# Reviewing an antibody Fv against ribosomal protein bS18

The site on bacterial small ribosomal subunit protein bS18 posed a problem of mixed chemistry. Across its helices and loops, tyrosines and aliphatic side chains lay among lysines, so a binder had to cover nonpolar surface without stranding charges or hydroxyl groups away from water.

Target sequence: MPKTLKKRKQYKRFRKPSCPFRGRTELIDYKDVYRLKKFVTTRGRILAPERTGVSPRCQRKLAVEIKKARYMALLPYNELI

Starting Fv: VH: QVQLQQSGPELVRPGASVKMSCKASGYTITSYSMHWVKQRPGQALEWIGMILPGFGEATLNQKFRGKATLNVDKSSNTAYMQLSSLTSEDSAVYYCARITLDSAYWGQGTTLTVSS VL: DIQMTQSPASLSASVGETVTITCRASENIYDYLTWYQQKQGKSPQLLVYNGNKLEEGVPSRFSGSGSGTQFSLKINSLQPEDFGGYFCQHIGGSPWTFGGGTKLEVK

Predicted starting complex, target first:
């Protein structure tokens, strides 16, 4: 059995990470800019919950708090290409 | 040109309240946060808090909770701060400022003197 | 609360000298640090933002450096108009705090 067959059996593993906020929306605050930066790309786009594991309720709060941070010019707006 | 024009000096008695204003020109006040800062003579600046008029919310430094109240009148493009239960410790110059990561515009300051 | 420790509190120097003022943050504030100049009886004026970016119209003899927790403001070849007060400020957390200030006086 060639060893190249084992290499081809390394699937992409679908794995949804657990919510980093444990569903606690009070942990999401626009004034905590360094934490918010972890959930945006370098171009300012909000990362998808499939990548971050953020719960639906926390994702809604995150979007609101990121809008506030952009309002204060602490984070960039989403850039179009 | 962005300008913040603050109300004139205030002389008040202990225990009273005062309301000072900060009129914005050159931009729409609801487009940015507005900050308030205290400076006693010869001392460092203290951040009182901010109001985000576009979101209808204010955040105060814990030190000033119960002392300061922040408001905005959108129709007059003016921010307000009220200070209550005044003591001599409240005698200071008070600034309004529009502060972002890459800009800062300051009012000229309002001098408050609290004396018996 | 993020504490900002500014030093020195006062500094005497002559015209033409180079001086450095420092600010240390108690926590990582990345590059979210602003430097102001404040003349006696006047409101603060922006000098440097984002730790090292010079505000438009500020002379190039001013420069900012640092990131994370340690920041410096350098003034090369002091001019008579440079004497006065200097403050740092962070905006990377709440409450926003200022350094204690530095009085730059003519020797």
């Amino acid at each position: 059995m060639p060893k190249t067959l084992k290499k081809r059996k390394q699937y992409k593993r679908f794995r949804k990470p657990s919510c980093p906020f444990r569903g606690r929306t009070e942990l999401i605050d626009y004034k905590d800019v360094y934490r918010l930066k972890k959930f945006v790309t370098t171009r300012g786009r909000i990362l998808a919950p499939e990548r971050t594991g953020v719960s639906p309720r926390c994702q809604r709060k995150l979007a609101v708090e990121i809008k506030k941070a952009r309002y204060m010019a602490l984070l960039p707006y989403n850039e179009l290409i | 040109q962005v300008q913040l024009q603050q109300s004139g000096p205030e002389l008040v008695r202990p225990g009273a309240s005062v309301k000072m204003s900060c009129k914005a020109s050159g931009y729409t006040i609801t487009s940015y946060s507005m900050h308030w800062v205290k400076q006693r003579p010869g001392q460092a600046l203290e951040w009182i808090g901010m109001i985000l008029p576009g979101f209808g919310e204010a955040t105060l430094n814990q030190k000033f909770r119960g002392k300061a109240t922040l408001n905005v009148d959108k129709s007059s493009n003016t921010a307000y701060m009220q200070l209550s239960s005044l003591t001599s410790e409240d005698s200071a110059v008070y600034y309004c400022a529009r502060i972002t990561l890459d800009s800062a515009y300051w009012g000229q300051g309002t001098t408050l003197t609290v004396s018996s | 609360d993020i504490q900002m420790t500014q030093s020195p509190a006062s500094l005497s120097a002559s015209v033409g000298e180079t001086v450095t003022i420092t600010c240390r943050a108690s926590e990582n504030i990345y590059d979210y640090l602003t430097w102001y100049q404040q003349k006696q009886g006047k409101s603060p004026q922006l000098l440097v933002y984002n730790g090292n970016k010079l505000e438009e119209g500020v002379p190039s003899r001013f420069s900012g450096s640092g990131s994370g927790t340690q920041f410096s403001l350098k003034i090369n070849s002091l001019q008579p108009e440079d004497f006065g007060g200097y403050f740092c400020q962070h905006i990377g957390g709440s409450p926003w705090t200022f350094g204690g200030g530095t009085k730059l006086e003519v020797k």

Each effect reported rests on a model's appraisal of the interface, with structures and outcomes alike computed, not measured. Numbering runs sequentially along each chain, not by an antibody scheme. Each variant was built on and compared with the best design so far, called the reference. The first reference, the starting Fv, had no reliably modelled placement on the target, so its contacts were unknown.

## Light-chain Tyr30→His

This mutation put a smaller, more polar ring into CDR-L1. Predicted affinity was essentially unchanged, and the reference stayed. The histidine lay against target Tyr34, a contact that brought no evident advantage.

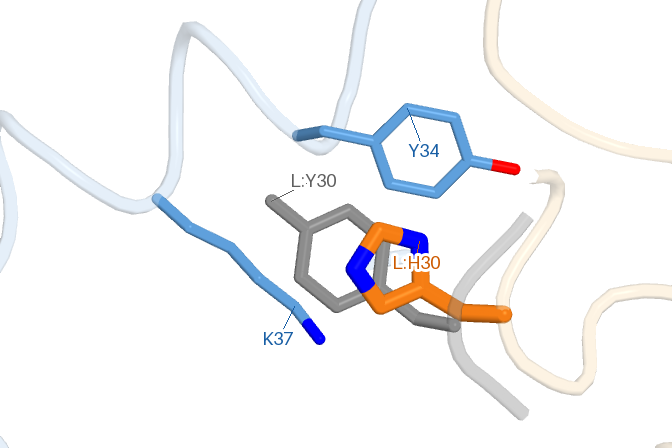
Light-chain Tyr30→His beside target Tyr34 and Lys37, with the old side chain gray, the new one orange and target residues blue. Only one of the repeated predictions is pictured each time, with dashes for its possible hydrogen bonds; the text counts only contacts that most of the models share.

## Heavy-chain Pro53→Leu and light-chain Tyr30→Arg

Leucine replaced a CDR-H2 proline while arginine replaced the same CDR-L1 tyrosine. Predicted affinity decreased, and the pose remained uncertain. A looser loop or added positive charge near a lysine-rich site could have been responsible.

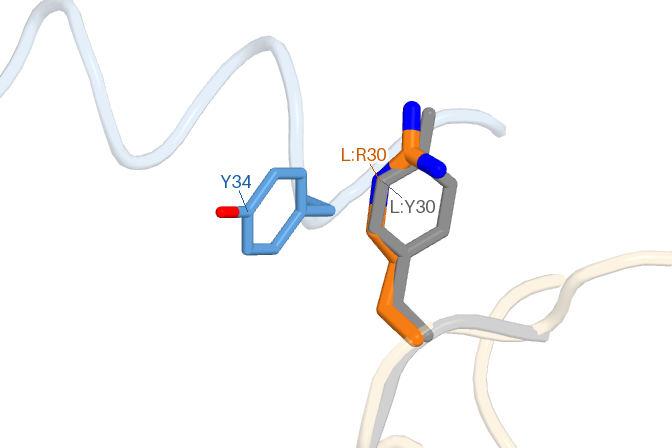
Light-chain Tyr30→Arg near target Tyr34, with the old binder laid onto the new pose.

## Heavy-chain Pro53→Met and Glu57→Gln

These mutations removed a backbone constraint and a negative charge from CDR-H2. The result was a predicted loss, again without a dependable pose. An acid might suit the target's lysines, but its contribution could not be separated from the proline's.

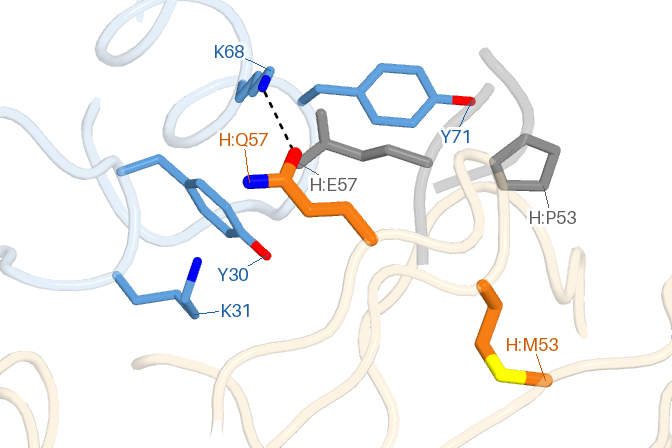
Heavy-chain Glu57→Gln and Pro53→Met with target Tyr30, Lys31, Lys68 and Tyr71.

## Light-chain Tyr32→Leu

Another CDR-L1 tyrosine became aliphatic, giving up its ring and hydroxyl. Predicted affinity fell. No trustworthy contacts emerged to explain why, though hydrophobicity alone seemed insufficient here.

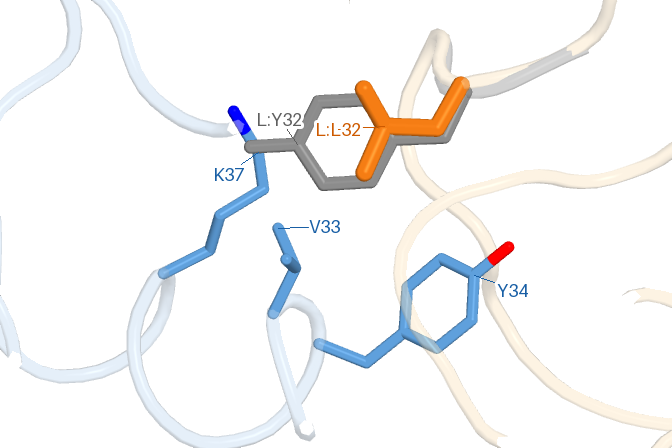
Light-chain Tyr32→Leu near target Val33, Tyr34 and Lys37, with the old binder laid onto the new pose.

## Heavy-chain Leu52→Tyr and Phe55→Glu

CDR-H2 gained a ring at one position and traded a ring for an acid at another. Together they produced a predicted loss. The Fv's placement stayed unresolved, leaving the cause open.

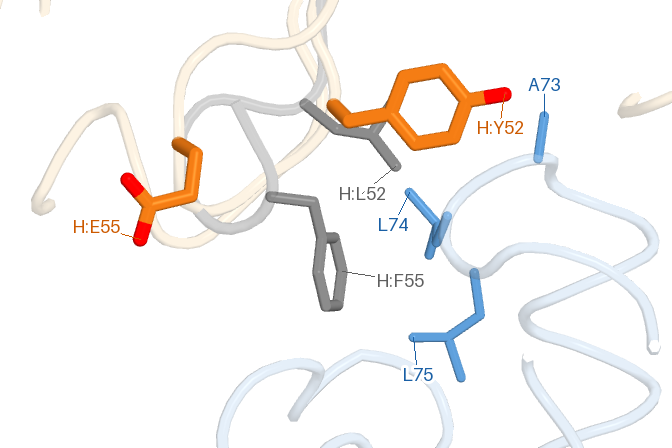
Heavy-chain Leu52→Tyr and Phe55→Glu with target Ala73, Leu74 and Leu75, the old binder laid onto the new pose.

## Heavy-chain Thr100→Asp and light-chain Tyr32→Ile

This variant combined an acid in CDR-H3 with a branched aliphatic residue in CDR-L1. Predicted affinity decreased, with no settled pose. The result echoed the earlier removal of this tyrosine, although the aspartate may have contributed.

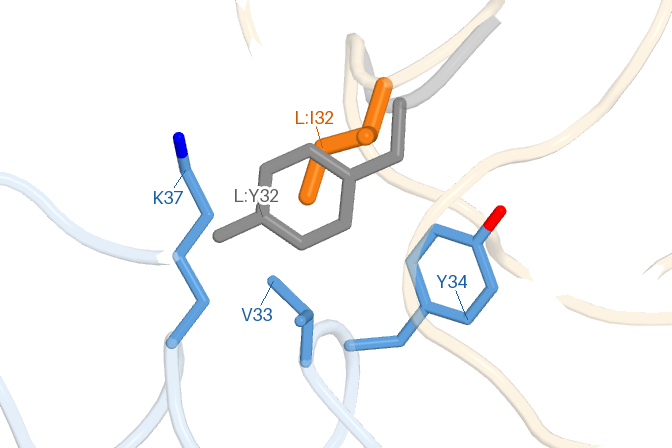
Light-chain Tyr32→Ile near target Val33, Tyr34 and Lys37, with the old binder laid onto the new pose.

## Light-chain Tyr32→Glu

The same tyrosine became a carboxylate, in principle a partner for lysine. A predicted loss followed, and the pose was still unreliable. Since neither aliphatic nor acidic replacements had helped, tyrosine itself probably mattered.

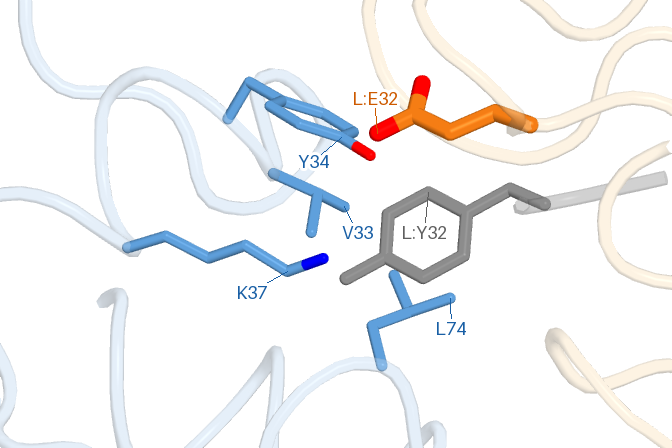
Light-chain Tyr32→Glu with target Val33, Tyr34, Lys37 and Leu74.

## Heavy-chain Leu101→Lys

A CDR-H3 leucine with no assignable contacts became a long, positively charged residue. Predicted affinity increased, and this variant became the reference.

The Fv now had a credible pose. Heavy-chain Lys101 packed against target Leu74 and formed a main-chain hydrogen bond with the backbone of target Ala73. Lysine can lay its methylenes on a nonpolar patch while keeping its charge in water, which may have suited this loop. The backbone bond did not itself explain a preference for lysine.

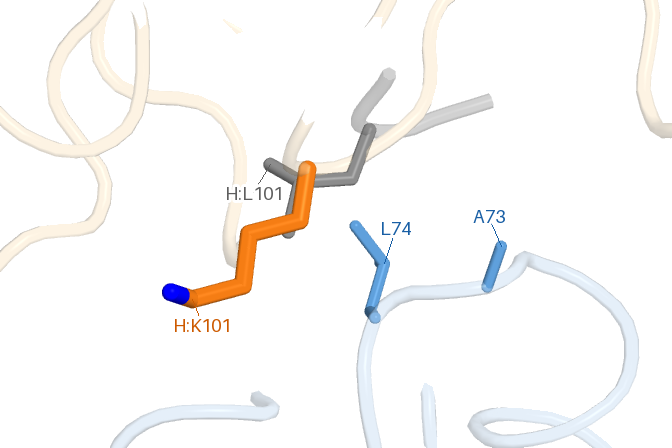
Heavy-chain Leu101→Lys with target Ala73 and Leu74.

## Light-chain Ile29→Pro

This CDR-L1 isoleucine rested against target Tyr34. Exchanging it for proline decreased predicted affinity.

The proline only grazed that ring. Light-chain Tyr30 lost contact with target Lys37, and hydrogen bonds disappeared from heavy-chain Glu57 to target Tyr30 and from heavy-chain Lys101 to target Ala73. Heavy-chain Thr100 gained contact with target Met72. Such scattered changes suggested that the whole Fv had shifted.

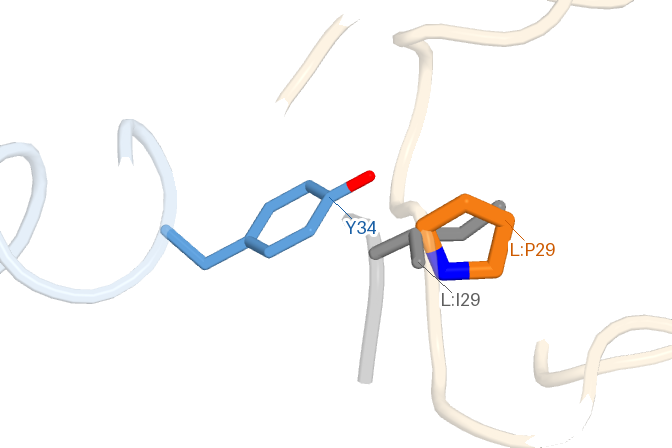
Light-chain Ile29→Pro beside target Tyr34.

## Light-chain Gly92→Asn

The backbone of this CDR-L3 glycine hydrogen-bonded to target Tyr34 and to the backbone of target Val33. Asparagine caused a large predicted loss, and the pose became uncertain. The close main-chain approach probably left no room for a side chain, or required a conformation that favors glycine.

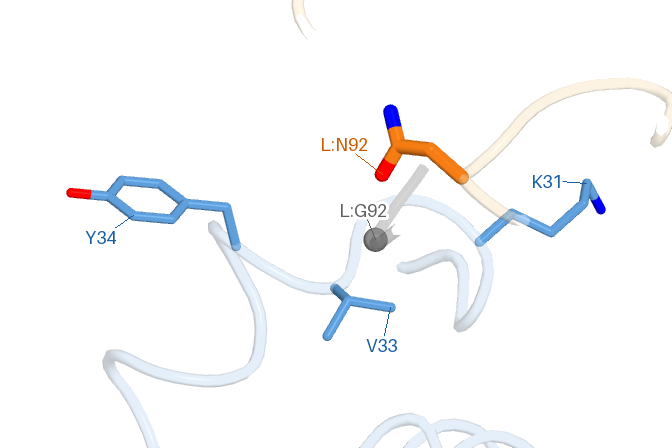
Light-chain Gly92→Asn with target Lys31, Val33 and Tyr34.

## Heavy-chain Gly54→Leu and Phe55→Tyr

In CDR-H2, Gly54 made a backbone hydrogen bond to target Tyr71, while Phe55 lay against target Lys68 and Tyr71. The pair of mutations gave a predicted gain and was carried forward in the new reference.

The leucine packed against target Tyr71, and the new tyrosine kept both of phenylalanine's partners. Fuller coverage of the target's helical ring was a plausible reason, but neither mutation was tested alone.

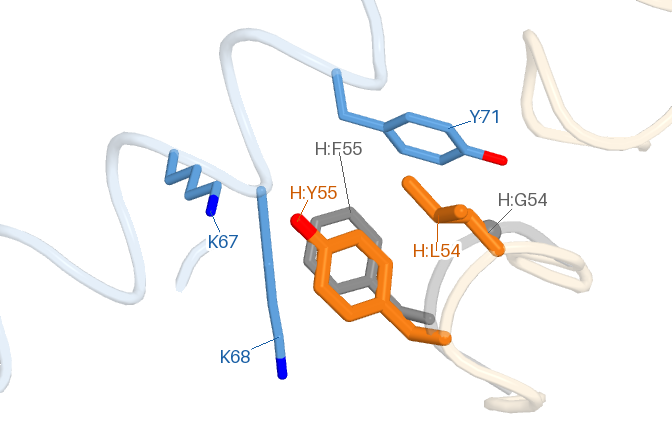
Heavy-chain Gly54→Leu and Phe55→Tyr with target Lys67, Lys68 and Tyr71.

## Heavy-chain Tyr55→His

The newly installed tyrosine, in contact with target Lys68 and Tyr71, became histidine. Predicted affinity decreased sharply.

Histidine kept only a marginal contact with target Lys68, and heavy-chain Tyr32 lost its backbone hydrogen bond to target Tyr71. The smaller, more polar ring apparently could not span the two target side chains.

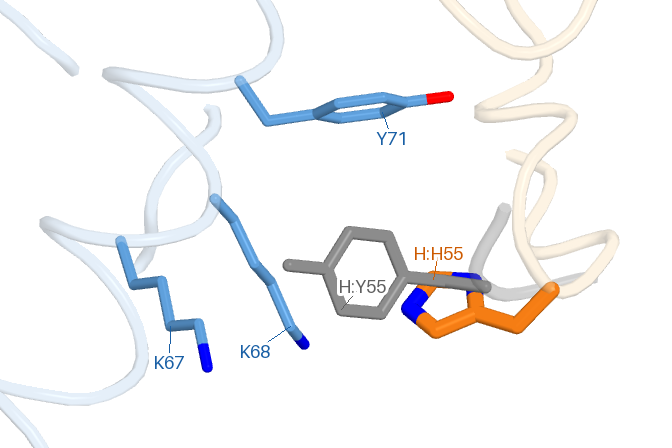
Heavy-chain Tyr55→His with target Lys67, Lys68 and Tyr71.

## Heavy-chain Ser31→Asn

This CDR-H1 serine just brushed target Tyr71. With asparagine, predicted affinity held about steady, and the reference was retained. The contact remained equally faint, consistent with a peripheral position.

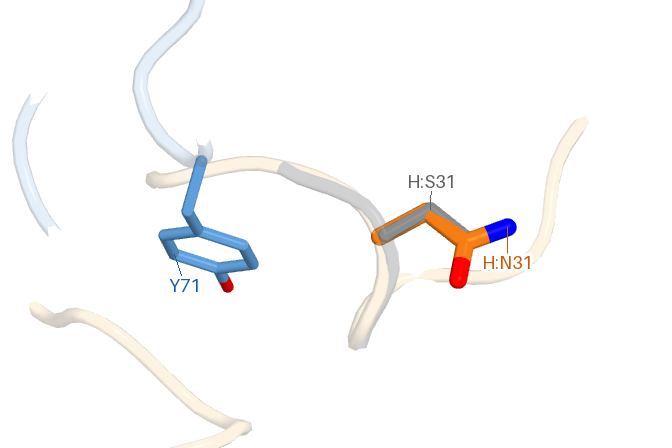
Heavy-chain Ser31→Asn near target Tyr71.

## Heavy-chain Thr59→Tyr

The CDR-H2 threonine sat against target Lys31. Enlarging it to tyrosine brought a predicted loss. The ring touched the same lysine and found no new partner, so the contacts did not account for the decline.

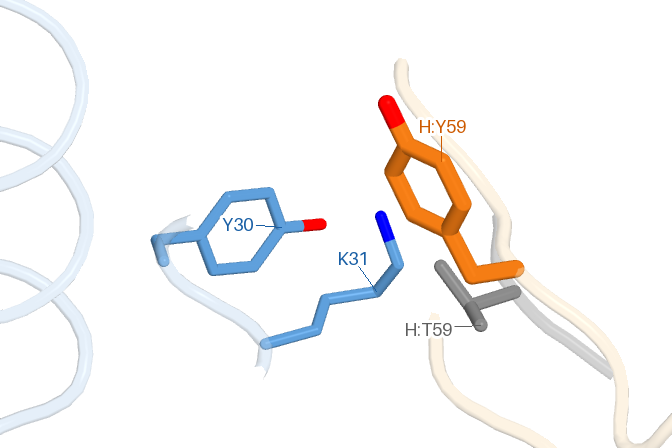
Heavy-chain Thr59→Tyr with target Tyr30 and Lys31.

## Light-chain Tyr32→Met and Gly92→Val

In the reference, light-chain Tyr32 touched target Val33, Tyr34, Lys37 and Leu74 and hydrogen-bonded to the Leu74 backbone. Light-chain Gly92 still made its backbone bonds to target Val33 and Tyr34. Replacing both led to a large predicted loss.

No reliable pose survived. Methionine lacked the ring and hydroxyl, and valine probably crowded the glycine's close approach. Either could have sufficed, since each position had already resisted a single mutation.

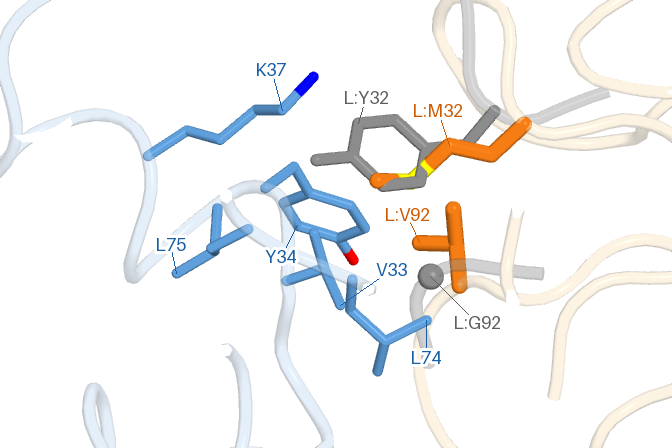
Light-chain Tyr32→Met and Gly92→Val with target Val33, Tyr34, Lys37, Leu74 and Leu75.

## Heavy-chain Tyr32→Ile

This CDR-H1 tyrosine engaged target Tyr71 through a backbone hydrogen bond. Isoleucine increased predicted affinity, making this variant the reference.

The bond persisted and the isoleucine added packing against target Met72, although heavy-chain Met50 lost contact with target Tyr30. A compact aliphatic side chain probably fitted beside the target methionine better than the ring had.

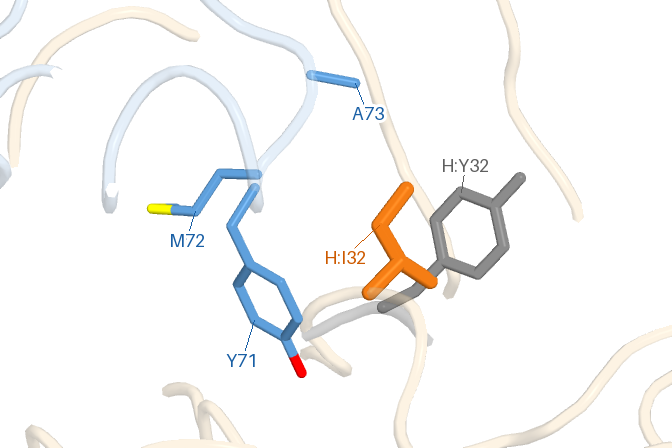
Heavy-chain Tyr32→Ile with target Tyr71, Met72 and Ala73.

## Heavy-chain Tyr55→Trp and Thr100→Leu

Heavy-chain Tyr55 contacted target Lys68 and Tyr71, and Thr100 in CDR-H3 contacted target Ala73. When both were enlarged, predicted affinity decreased.

Both kept their partners, and tryptophan also reached target Lys67. Heavy-chain Met50 and Glu57 gained packing with target Tyr30, as did heavy-chain Leu52 with target Lys68. However, the backbone hydrogen bonds from heavy-chain Leu54 to target Tyr71 and from heavy-chain Lys101 to target Ala73 were lost. Bulk at either position may have displaced the loops, costing more than the packing returned.

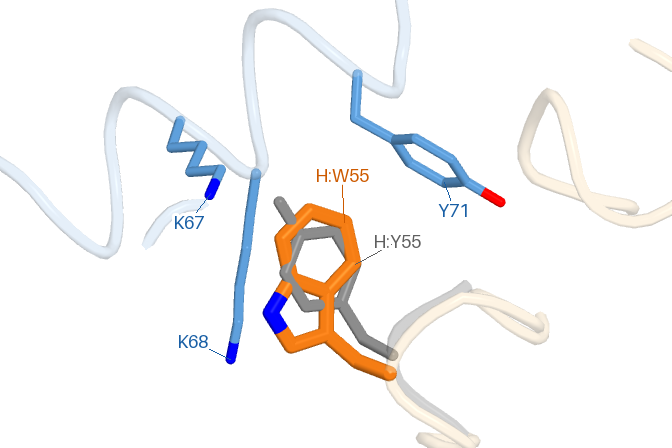
Heavy-chain Tyr55→Trp with target Lys67, Lys68 and Tyr71.

## The resulting design

The best design carried heavy-chain Tyr32→Ile, Gly54→Leu, Phe55→Tyr and Leu101→Lys, with the light chain unchanged. It had a confidently modelled interface and a large predicted gain over the start.

Final Fv: VH: QVQLQQSGPELVRPGASVKMSCKASGYTITSISMHWVKQRPGQALEWIGMILPLYGEATLNQKFRGKATLNVDKSSNTAYMQLSSLTSEDSAVYYCARITKDSAYWGQGTTLTVSS VL: DIQMTQSPASLSASVGETVTITCRASENIYDYLTWYQQKQGKSPQLLVYNGNKLEEGVPSRFSGSGSGTQFSLKINSLQPEDFGGYFCQHIGGSPWTFGGGTKLEVK

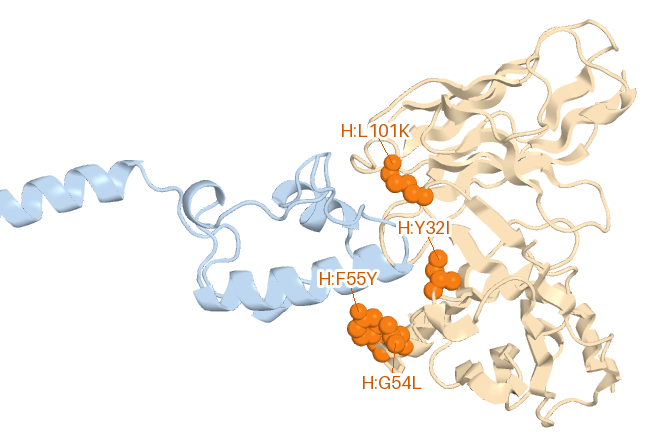
The whole final complex, with the target pale blue, the binder pale orange and side chains that differ from the start as orange spheres.

## What the predictions favored on this target

Around target Val33 and Tyr34, the predictions favored tyrosine at light-chain 32, glycine at 92 and isoleucine over proline at 29. Light-chain His90 added a hydrogen bond to target Tyr34, and light-chain Ser94 bonded backbone to backbone with target Lys31, though neither was varied.

Around target Tyr71 and Met72, they favored aliphatic packing from heavy-chain Ile32 and the pairing of heavy-chain Leu54 with Tyr55, whose ring also covered target Lys68. Heavy-chain Glu57 supplied a salt bridge to that lysine and a hydrogen bond to target Tyr30. Beside target Ala73 and Leu74, lysine was preferred to leucine at heavy-chain 101.

The changes to avoid were replacing light-chain Tyr32, adding a side chain at light-chain 92, shrinking heavy-chain Tyr55 to histidine and enlarging heavy-chain Thr59 to tyrosine. Overall, the predictions favored added nonpolar contact where the backbone hydrogen bonds could stay in place.